The target is a VapC family toxin of a type II toxin-antitoxin system from Cyclobacteriaceae.

Target sequence: MNKMLFDANVLLDFFLERNPHPEKIEKLFSLIDNKTVEGYVTVSILQICAYYLTSAKGVEVAKEVLEMIILKFQLLEGTKKTVLNALKSEHRDIEDAIHYFIAVEYEMNAIVTLDKNFIKLSSRYLPIYSPSDLLRVLG

Starting nanobody binder, numbered sequentially along the chain: DVQLQASGGGSVQAGGSLRLSCVASQNTSRYFATGWYRQVPGSQRERVALIDGGNTIYAGSVEGRFTISRDNAKNSIYLQMNNLKPEDSAVYYCRAIGPRFYWGQGTQVTVSS

Computed backbone of the complex, before any changes:
Amino acid sequence: MNKMLFDANVLLDFFLERNPHPEKIEKLFSLIDNKTVEGYVTVSILQICAYYLTSAKGVEVAKEVLEMIILKFQLLEGTKKTVLNALKSEHRDIEDAIHYFIAVEYEMNAIVTLDKNFIKLSSRYLPIYSPSDLLRVLG
Amino acid sequence: DVQLQASGGGSVQAGGSLRLSCVASQNTSRYFATGWYRQVPGSQRERVALIDGGNTIYAGSVEGRFTISRDNAKNSIYLQMNNLKPEDSAVYYCRAIGPRFYWGQGTQVTVSS
């Protein structure tokens, strides 16, 4: 079972060419294509992507990319319970905490992010990987 | 530098069929998604079909009549267009999105009544 919640920065790194070597992220997307990984994003992750894609590439390209994201990824939303659990946690980044508890509620097997502080929340029960580390674990 | 080369357009009577092909300069498995768009003069390009590895989406006006497919070994994306209608007349463009965003050259489809 390889259900993975992808943080916005992974998608944005790819679509905004923030990393000149996108091969690892391309490989992860190919694993979603062949069903080795089930890719998930939240609605708020889509909203973050929409903001930055519109700013960088204009609204029509942003809509196009978002349509393609929802073709490849499944959507999750949090509940009141998930938000309350996040607010009770000791994690100082409220957004990361909310995504963490959404991943727990929907039984994700991991979170994929480029945020080093988010990776520090990683545990045996919910690993949080960079793209590079995830590929190493899966290979 | 031409990244996507589309072909297969032409003239056909209503009810006929055409198959569009688009050959990419790189393996199509490297793109996040690929598809076909069309444009009539005076309108914006509209999405006809998209495909990633296992998922497809179609414009409602073509669903059941058009089939998108992708052959990664041949670096090609196809659009099979059946039961063509005059309102399908347009310039058709293939599209690929990855780290960079590419349009193919248009290919004209003309459907006469």

All structures and effects on binding described here come from predicted complexes and the scoring of their interfaces, and none has been measured.

Step 1. What does the substitution G98L do in the binder's CDR3?

Result: The variant is inferior by the score, so the starting sequence remains the working design. Glycine only grazes target F14 and F15, and the much larger leucine adds just a faint contact with target E26. Some polar contacts appear elsewhere, but binder Y37, L50 and I97 lose their packing against target E64, E67 and F15, respectively. The leucine may shift the fit without burying enough surface to compensate.

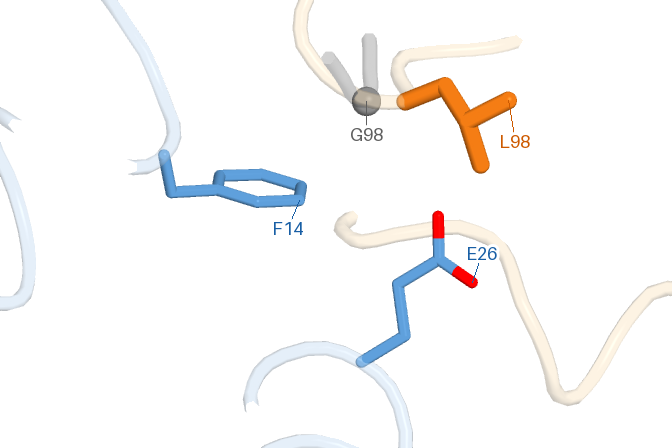
G98L is shown with target F14 and E26, with the old side chain in gray, the new one in orange and target residues in blue. Throughout, dashed lines are the polar contacts of just the one model drawn; some don't hold up in repeat predictions, and the text doesn't count them.

Step 2. How does the binder respond to I51V + T56L in CDR2?

Result: The predicted effect is strongly negative, and the pair is dropped. Both original residues merely brush target L71, yet the variant has no reliable placement on the target. Such light contacts do not explain the loss. One or both residues may support the shape of CDR2.

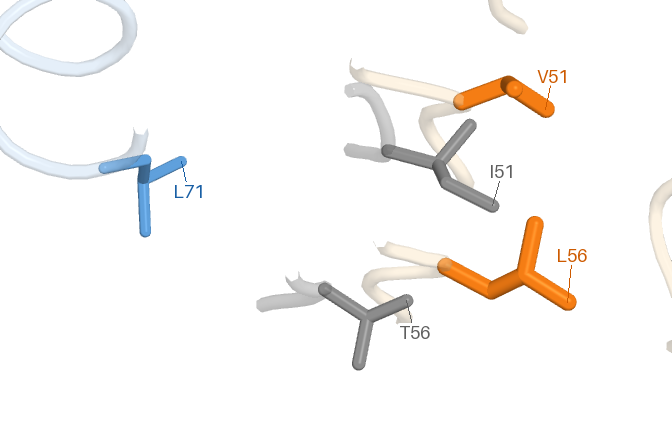
I51V + T56L is shown with target L71.

Step 3. What happens with G54R + N55S, also in CDR2?

Result: This variant is far inferior by the score and is set aside. Binder G54 has no consistent target contact, while N55 packs against target L71 and hydrogen-bonds to its backbone. After the change, the binding arrangement is uncertain. The shorter serine may fall short of L71, or the turn may need glycine's flexibility, but the pair cannot separate these explanations.

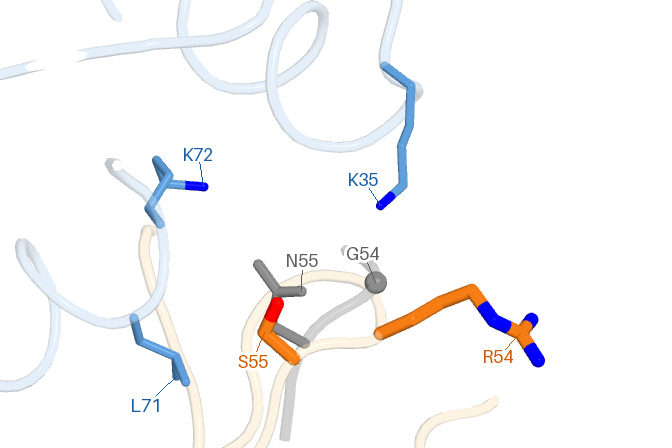
G54R + N55S is shown with target K35, L71 and K72.

Step 4. What is the effect of A33M in the binder's CDR1?

Result: It is negative in the prediction, so alanine stays. Binder A33 rests against target M68, and methionine extends that contact to L71. Binder residues 52 to 54 gain contacts with target D33, but binder Y37, L50 and D52 lose packing against target E64, E67 and L71, respectively. Room seems limited here, so a longer side chain may displace its neighbors.

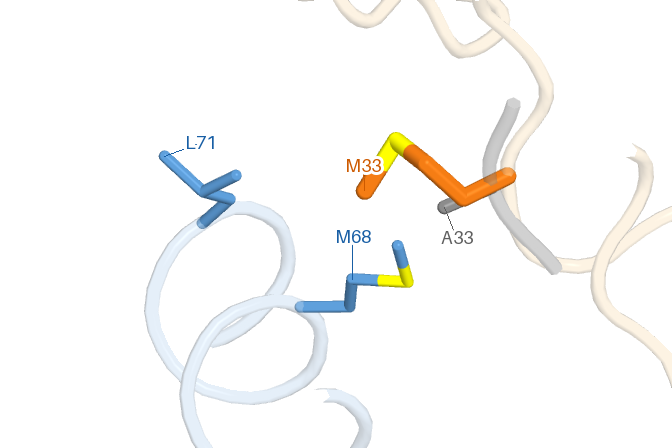
A33M is shown with target M68 and L71.

Step 5. How does F32Y + G98T, spanning CDR1 and CDR3, compare with the working design?

Result: By the score it is far inferior, and neither substitution is kept. Binder F32 sits among target F14, F15, F29, M68, I69, K72 and F73, and its backbone hydrogen-bonds to K72. The variant cannot be placed with confidence. Tyrosine's hydroxyl may be costly to bury in this largely hydrophobic pocket. However, replacing binder G98, at the edge of target F14 and F15, is already unfavorable in step 1, so threonine could also contribute.

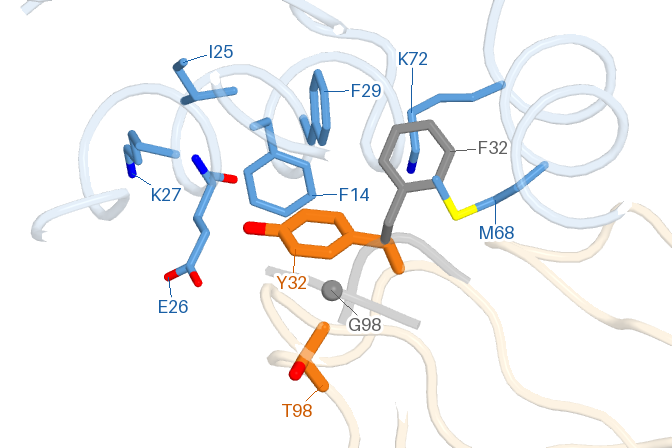
F32Y + G98T is shown with nearby target residues, including F14, F29, M68 and K72.

Step 6. What follows from Y31F in CDR1?

Result: The predicted effect is positive, and this variant becomes the working design. Neither tyrosine nor phenylalanine at binder position 31 touches the target consistently, and the only contact change is that binder F101 stops packing against target F15. The contacts do not account for the gain. Removing the hydroxyl might influence how the loop presents binder F32 next door.

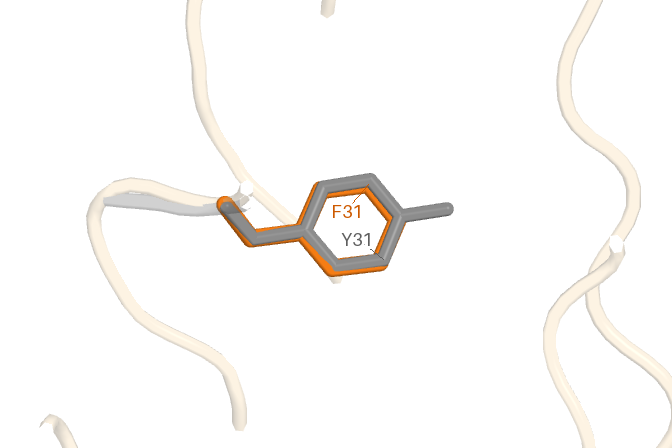
Y31F is shown alone, since no target residue lies close enough to be drawn.

Step 7. What does I57S + P99R do across CDR2 and CDR3?

Result: The pair is superior by the score, and both substitutions join Y31F in the working design. Binder P99 packs against target F14. Arginine keeps that contact, adds packing with target E17 and P22, forms a salt bridge with E17 and hydrogen-bonds to the backbone of target N19. Serine at binder position 57 only skims target L71, where isoleucine packs. Binder D52 also gains packing with target K72, while binder L50 loses it with target E67. Arginine's long stem and charged tip plausibly suit this mixed hydrophobic and acidic patch, but neither substitution is tested alone.

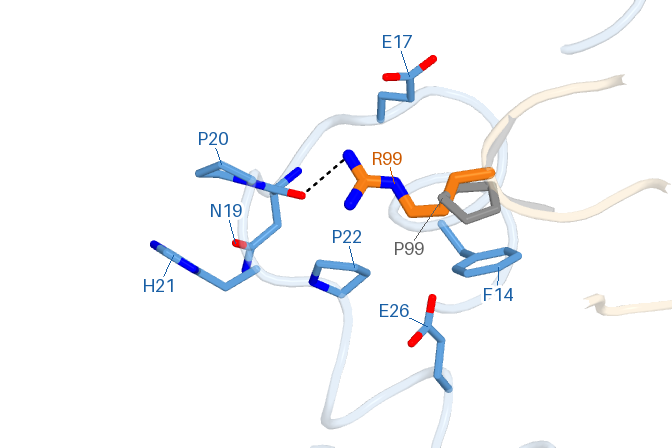
P99R is shown with nearby target residues, including F14, E17, N19 and P22.

Step 8. How does R100K in CDR3 affect the design?

Result: The predicted effect is essentially neutral, and the working design keeps arginine. Either side chain forms a salt bridge with target E17. Positive charge therefore seems to matter more here than the shape of the group that carries it.

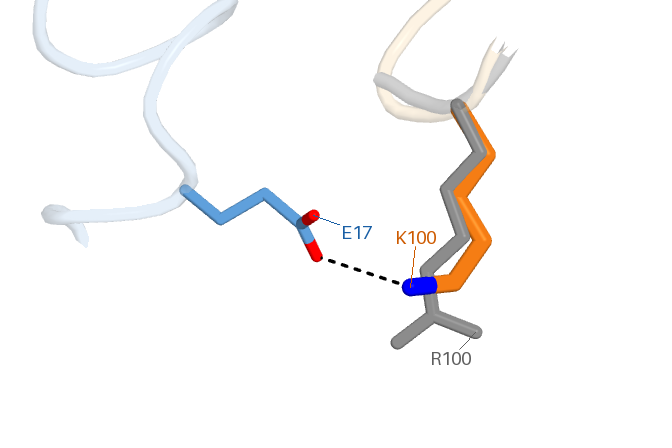
R100K is shown with target E17.

Step 9. What comes of R95H at the base of CDR3?

Result: The score rates it inferior, so it is not carried forward. The salt bridge from binder R95 to target E64 becomes a hydrogen bond. Binder Y37 also loses its packing against E64, and binder F101 trades contact with target K57 for E64. Histidine is shorter and mostly uncharged at neutral pH, which probably makes it a poorer partner for glutamate. A new salt bridge between binder R70 and target D33 does not make up the difference.

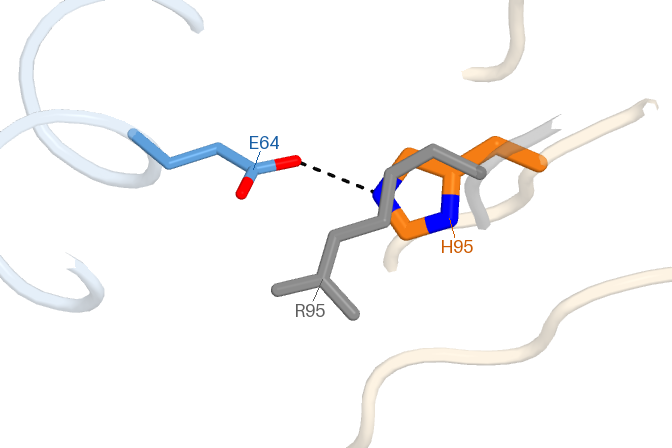
R95H is shown with target E64.

Step 10. How does the binder fare with F32R + R100K, in CDR1 and CDR3?

Result: A large negative effect is predicted, and the working design is unchanged. No dependable binding arrangement emerges. Since R100K alone is neutral and preserves the salt bridge to target E17, F32R is the likely cause. It puts a charged group where the aromatic ring lies in the target's hydrophobic pocket, beside the positively charged target K72.

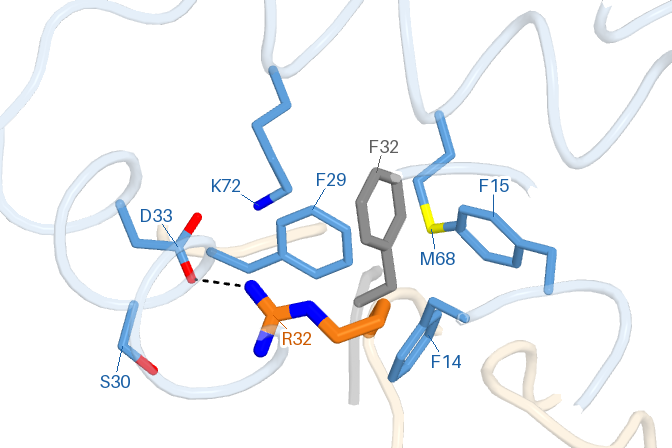
F32R is shown with nearby target residues, including F14, F15, F29, M68 and K72.

Step 11. What about F32M + A33I, at adjacent CDR1 positions?

Result: The variant is far inferior by the score and is discarded. Its position on the target is unresolved, although both new residues are hydrophobic. Methionine may fill the pocket less well than a flat, rigid ring, and branched isoleucine may crowd target M68 where alanine fits. Either or both could be responsible.

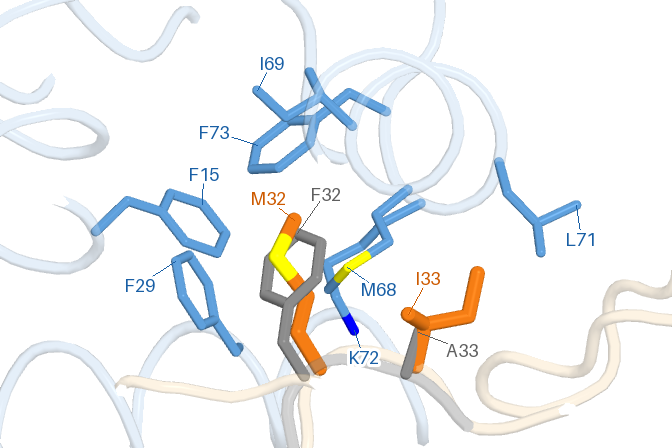
F32M + A33I is shown with nearby target residues, including F29, M68, L71 and F73.

Step 12. What does A33R + G53V do in CDR1 and CDR2?

Result: The prediction shows a strongly negative effect, so neither is adopted. Binder A33 lies against target M68, and binder G53 lightly touches target D33. With both enlarged, the model finds no convincing complex. Crowding is a reasonable inference, and valine also restricts the backbone more than glycine does, but their separate effects are unknown.

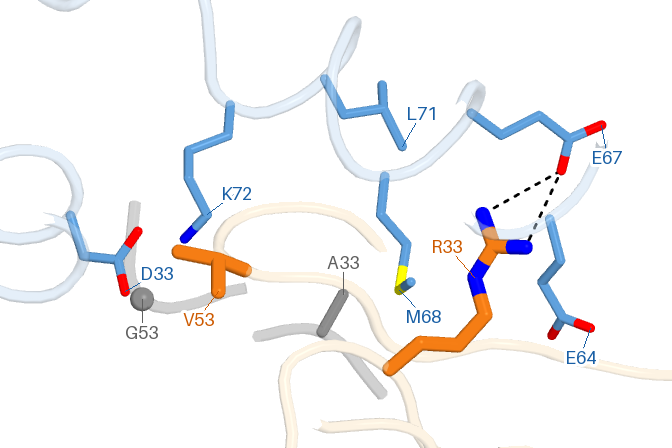
A33R + G53V is shown with nearby target residues, including D33, E64, E67 and M68.

Step 13. What happens with A33R + G54D in the same two loops?

Result: This pair is far inferior by the score, leaving the working design as it is. Binder R33 retains packing against target M68 and forms salt bridges with target E64 and E67. Binder D54 forms another with target K35, which glycine only grazes. However, binder F32 loses its packing against target I69 and F73 and its backbone hydrogen bond to target K72. The new charge pairs apparently cannot compensate for a less well seated F32, though neither substitution can be blamed individually.

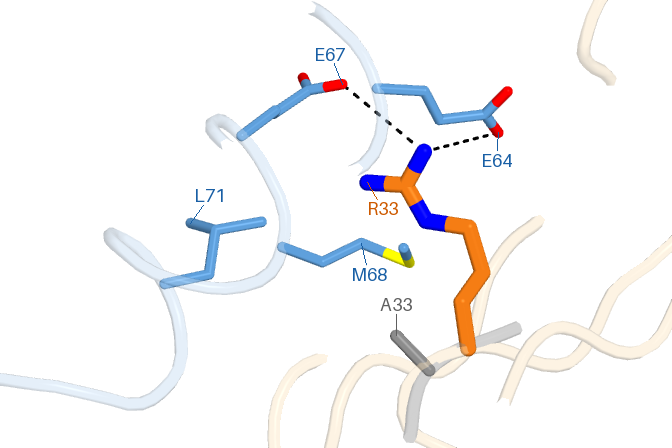
A33R is shown with target E64, E67, M68 and L71.

Step 14. What is the effect of I97F in CDR3?

Result: The score is about level, and isoleucine stays in the working design. Binder I97 packs against target E64 and M68, whereas phenylalanine keeps only M68. Binder R30 and L50 gain packing with target E26 and L71, and binder R70 forms a salt bridge with target D33. Binder Y37 and F101 lose packing with target E64 and K57. These gains and losses appear to cancel.

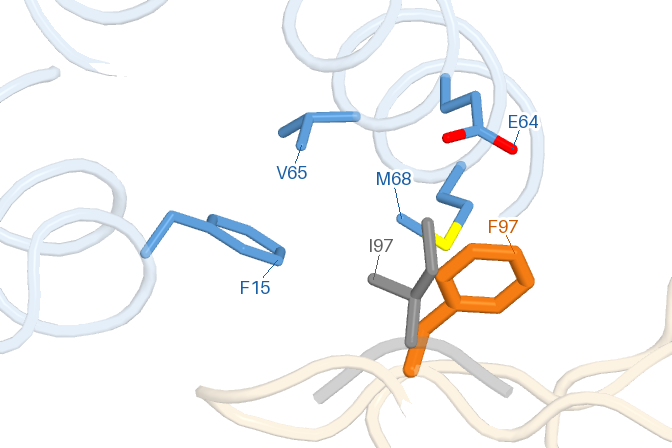
I97F is shown with target F15, E64, V65 and M68.

Step 15. How does D52S + I97F, in CDR2 and CDR3, compare?

Result: The predicted effect is positive, and both substitutions enter the working design. Binder D52 forms a salt bridge with target K72 but also sits near the negatively charged target D33. Serine keeps the packing against target L71 and K72 and hydrogen-bonds to K72, while the backbone of binder G53 gains a hydrogen bond to target K35. Binder F97 again rests on target M68. Because I97F alone is neutral, the gain points to D52S, at least alongside F97. Relieving the repulsion probably outweighs losing the salt bridge.

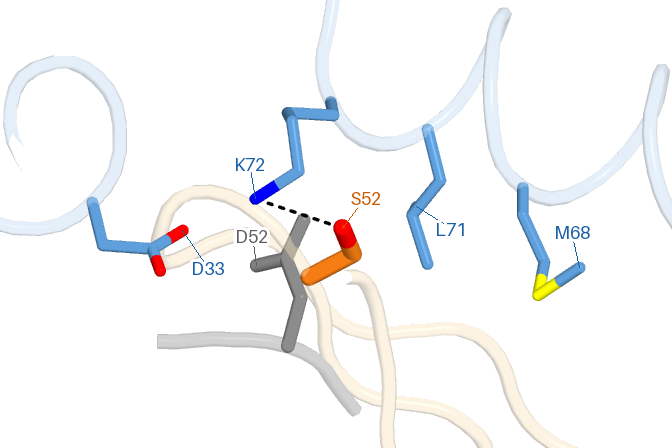
D52S is shown with target D33, M68, L71 and K72.

Step 16. What follows from F32R + R95G, in CDR1 and CDR3?

Result: By the score the variant is far inferior, and it is not kept. It has no trustworthy placement on the target. The pair removes both the ring that fills the target's hydrophobic pocket and the arginine that pairs with target E64. Steps 9 and 10 suggest that both losses could matter.

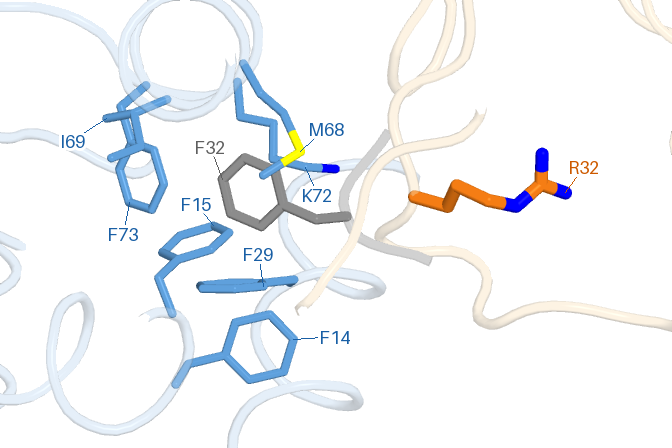
F32R is shown with nearby target residues, including F14, F15, F29, M68 and F73.

The best design overall comes from step 15 and carries Y31F + D52S + I57S + I97F + P99R. It is far superior to the start by the score, and its interface is predicted with confidence.

Final sequence: DVQLQASGGGSVQAGGSLRLSCVASQNTSRFFATGWYRQVPGSQRERVALISGGNTSYAGSVEGRFTISRDNAKNSIYLQMNNLKPEDSAVYYCRAFGRRFYWGQGTQVTVSS

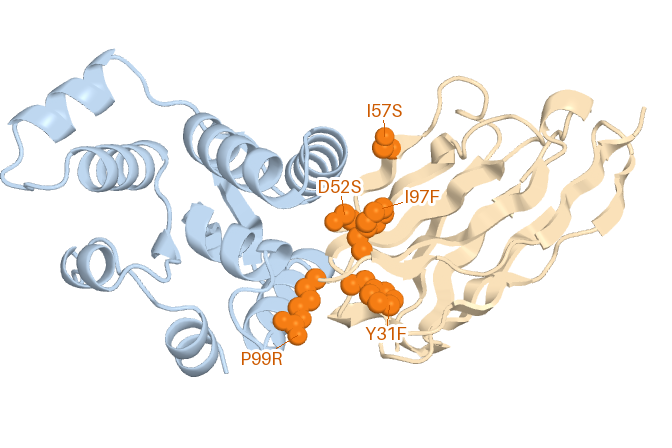
The final complex shows the target in pale blue and the binder in pale orange, with side chains that differ from the start as orange spheres.

For this target, the predictions favor phenylalanine at binder position 32, seated in the pocket formed by target F14, F15, F29, M68, I69, K72 and F73. Every variant that replaces it fares far worse, although each also carries a second substitution. Beside it, binder position 33 does best with a small alanine against target M68. Binder position 97 accepts isoleucine or phenylalanine on that same methionine, and binder F101 adds packing against target F15, V61 and M68. Phenylalanine is also preferred at binder position 31, for reasons the contacts leave open.

Around this core, the predictions favor positive charges facing the target's glutamates. Binder R95 pairs with target E64, and arginine or lysine at binder position 100 pairs with target E17. Binder R30 and R47 form salt bridges with target E26 and E67, though neither is varied. Binder R99, introduced together with S57, lies along target F14, E17, P20 and P22 and hydrogen-bonds to the backbone of target N19. Where target D33 and K72 bring opposite charges close together, a small neutral serine is favored at binder position 52, with binder N55 nearby contacting target L71.

The predictions argue against a charge in the pocket, bulk at binder position 33 and an acidic side chain near target D33. They also suggest caution in replacing binder glycines 53, 54 and 98, or in adding salt bridges at the expense of the fit of binder F32.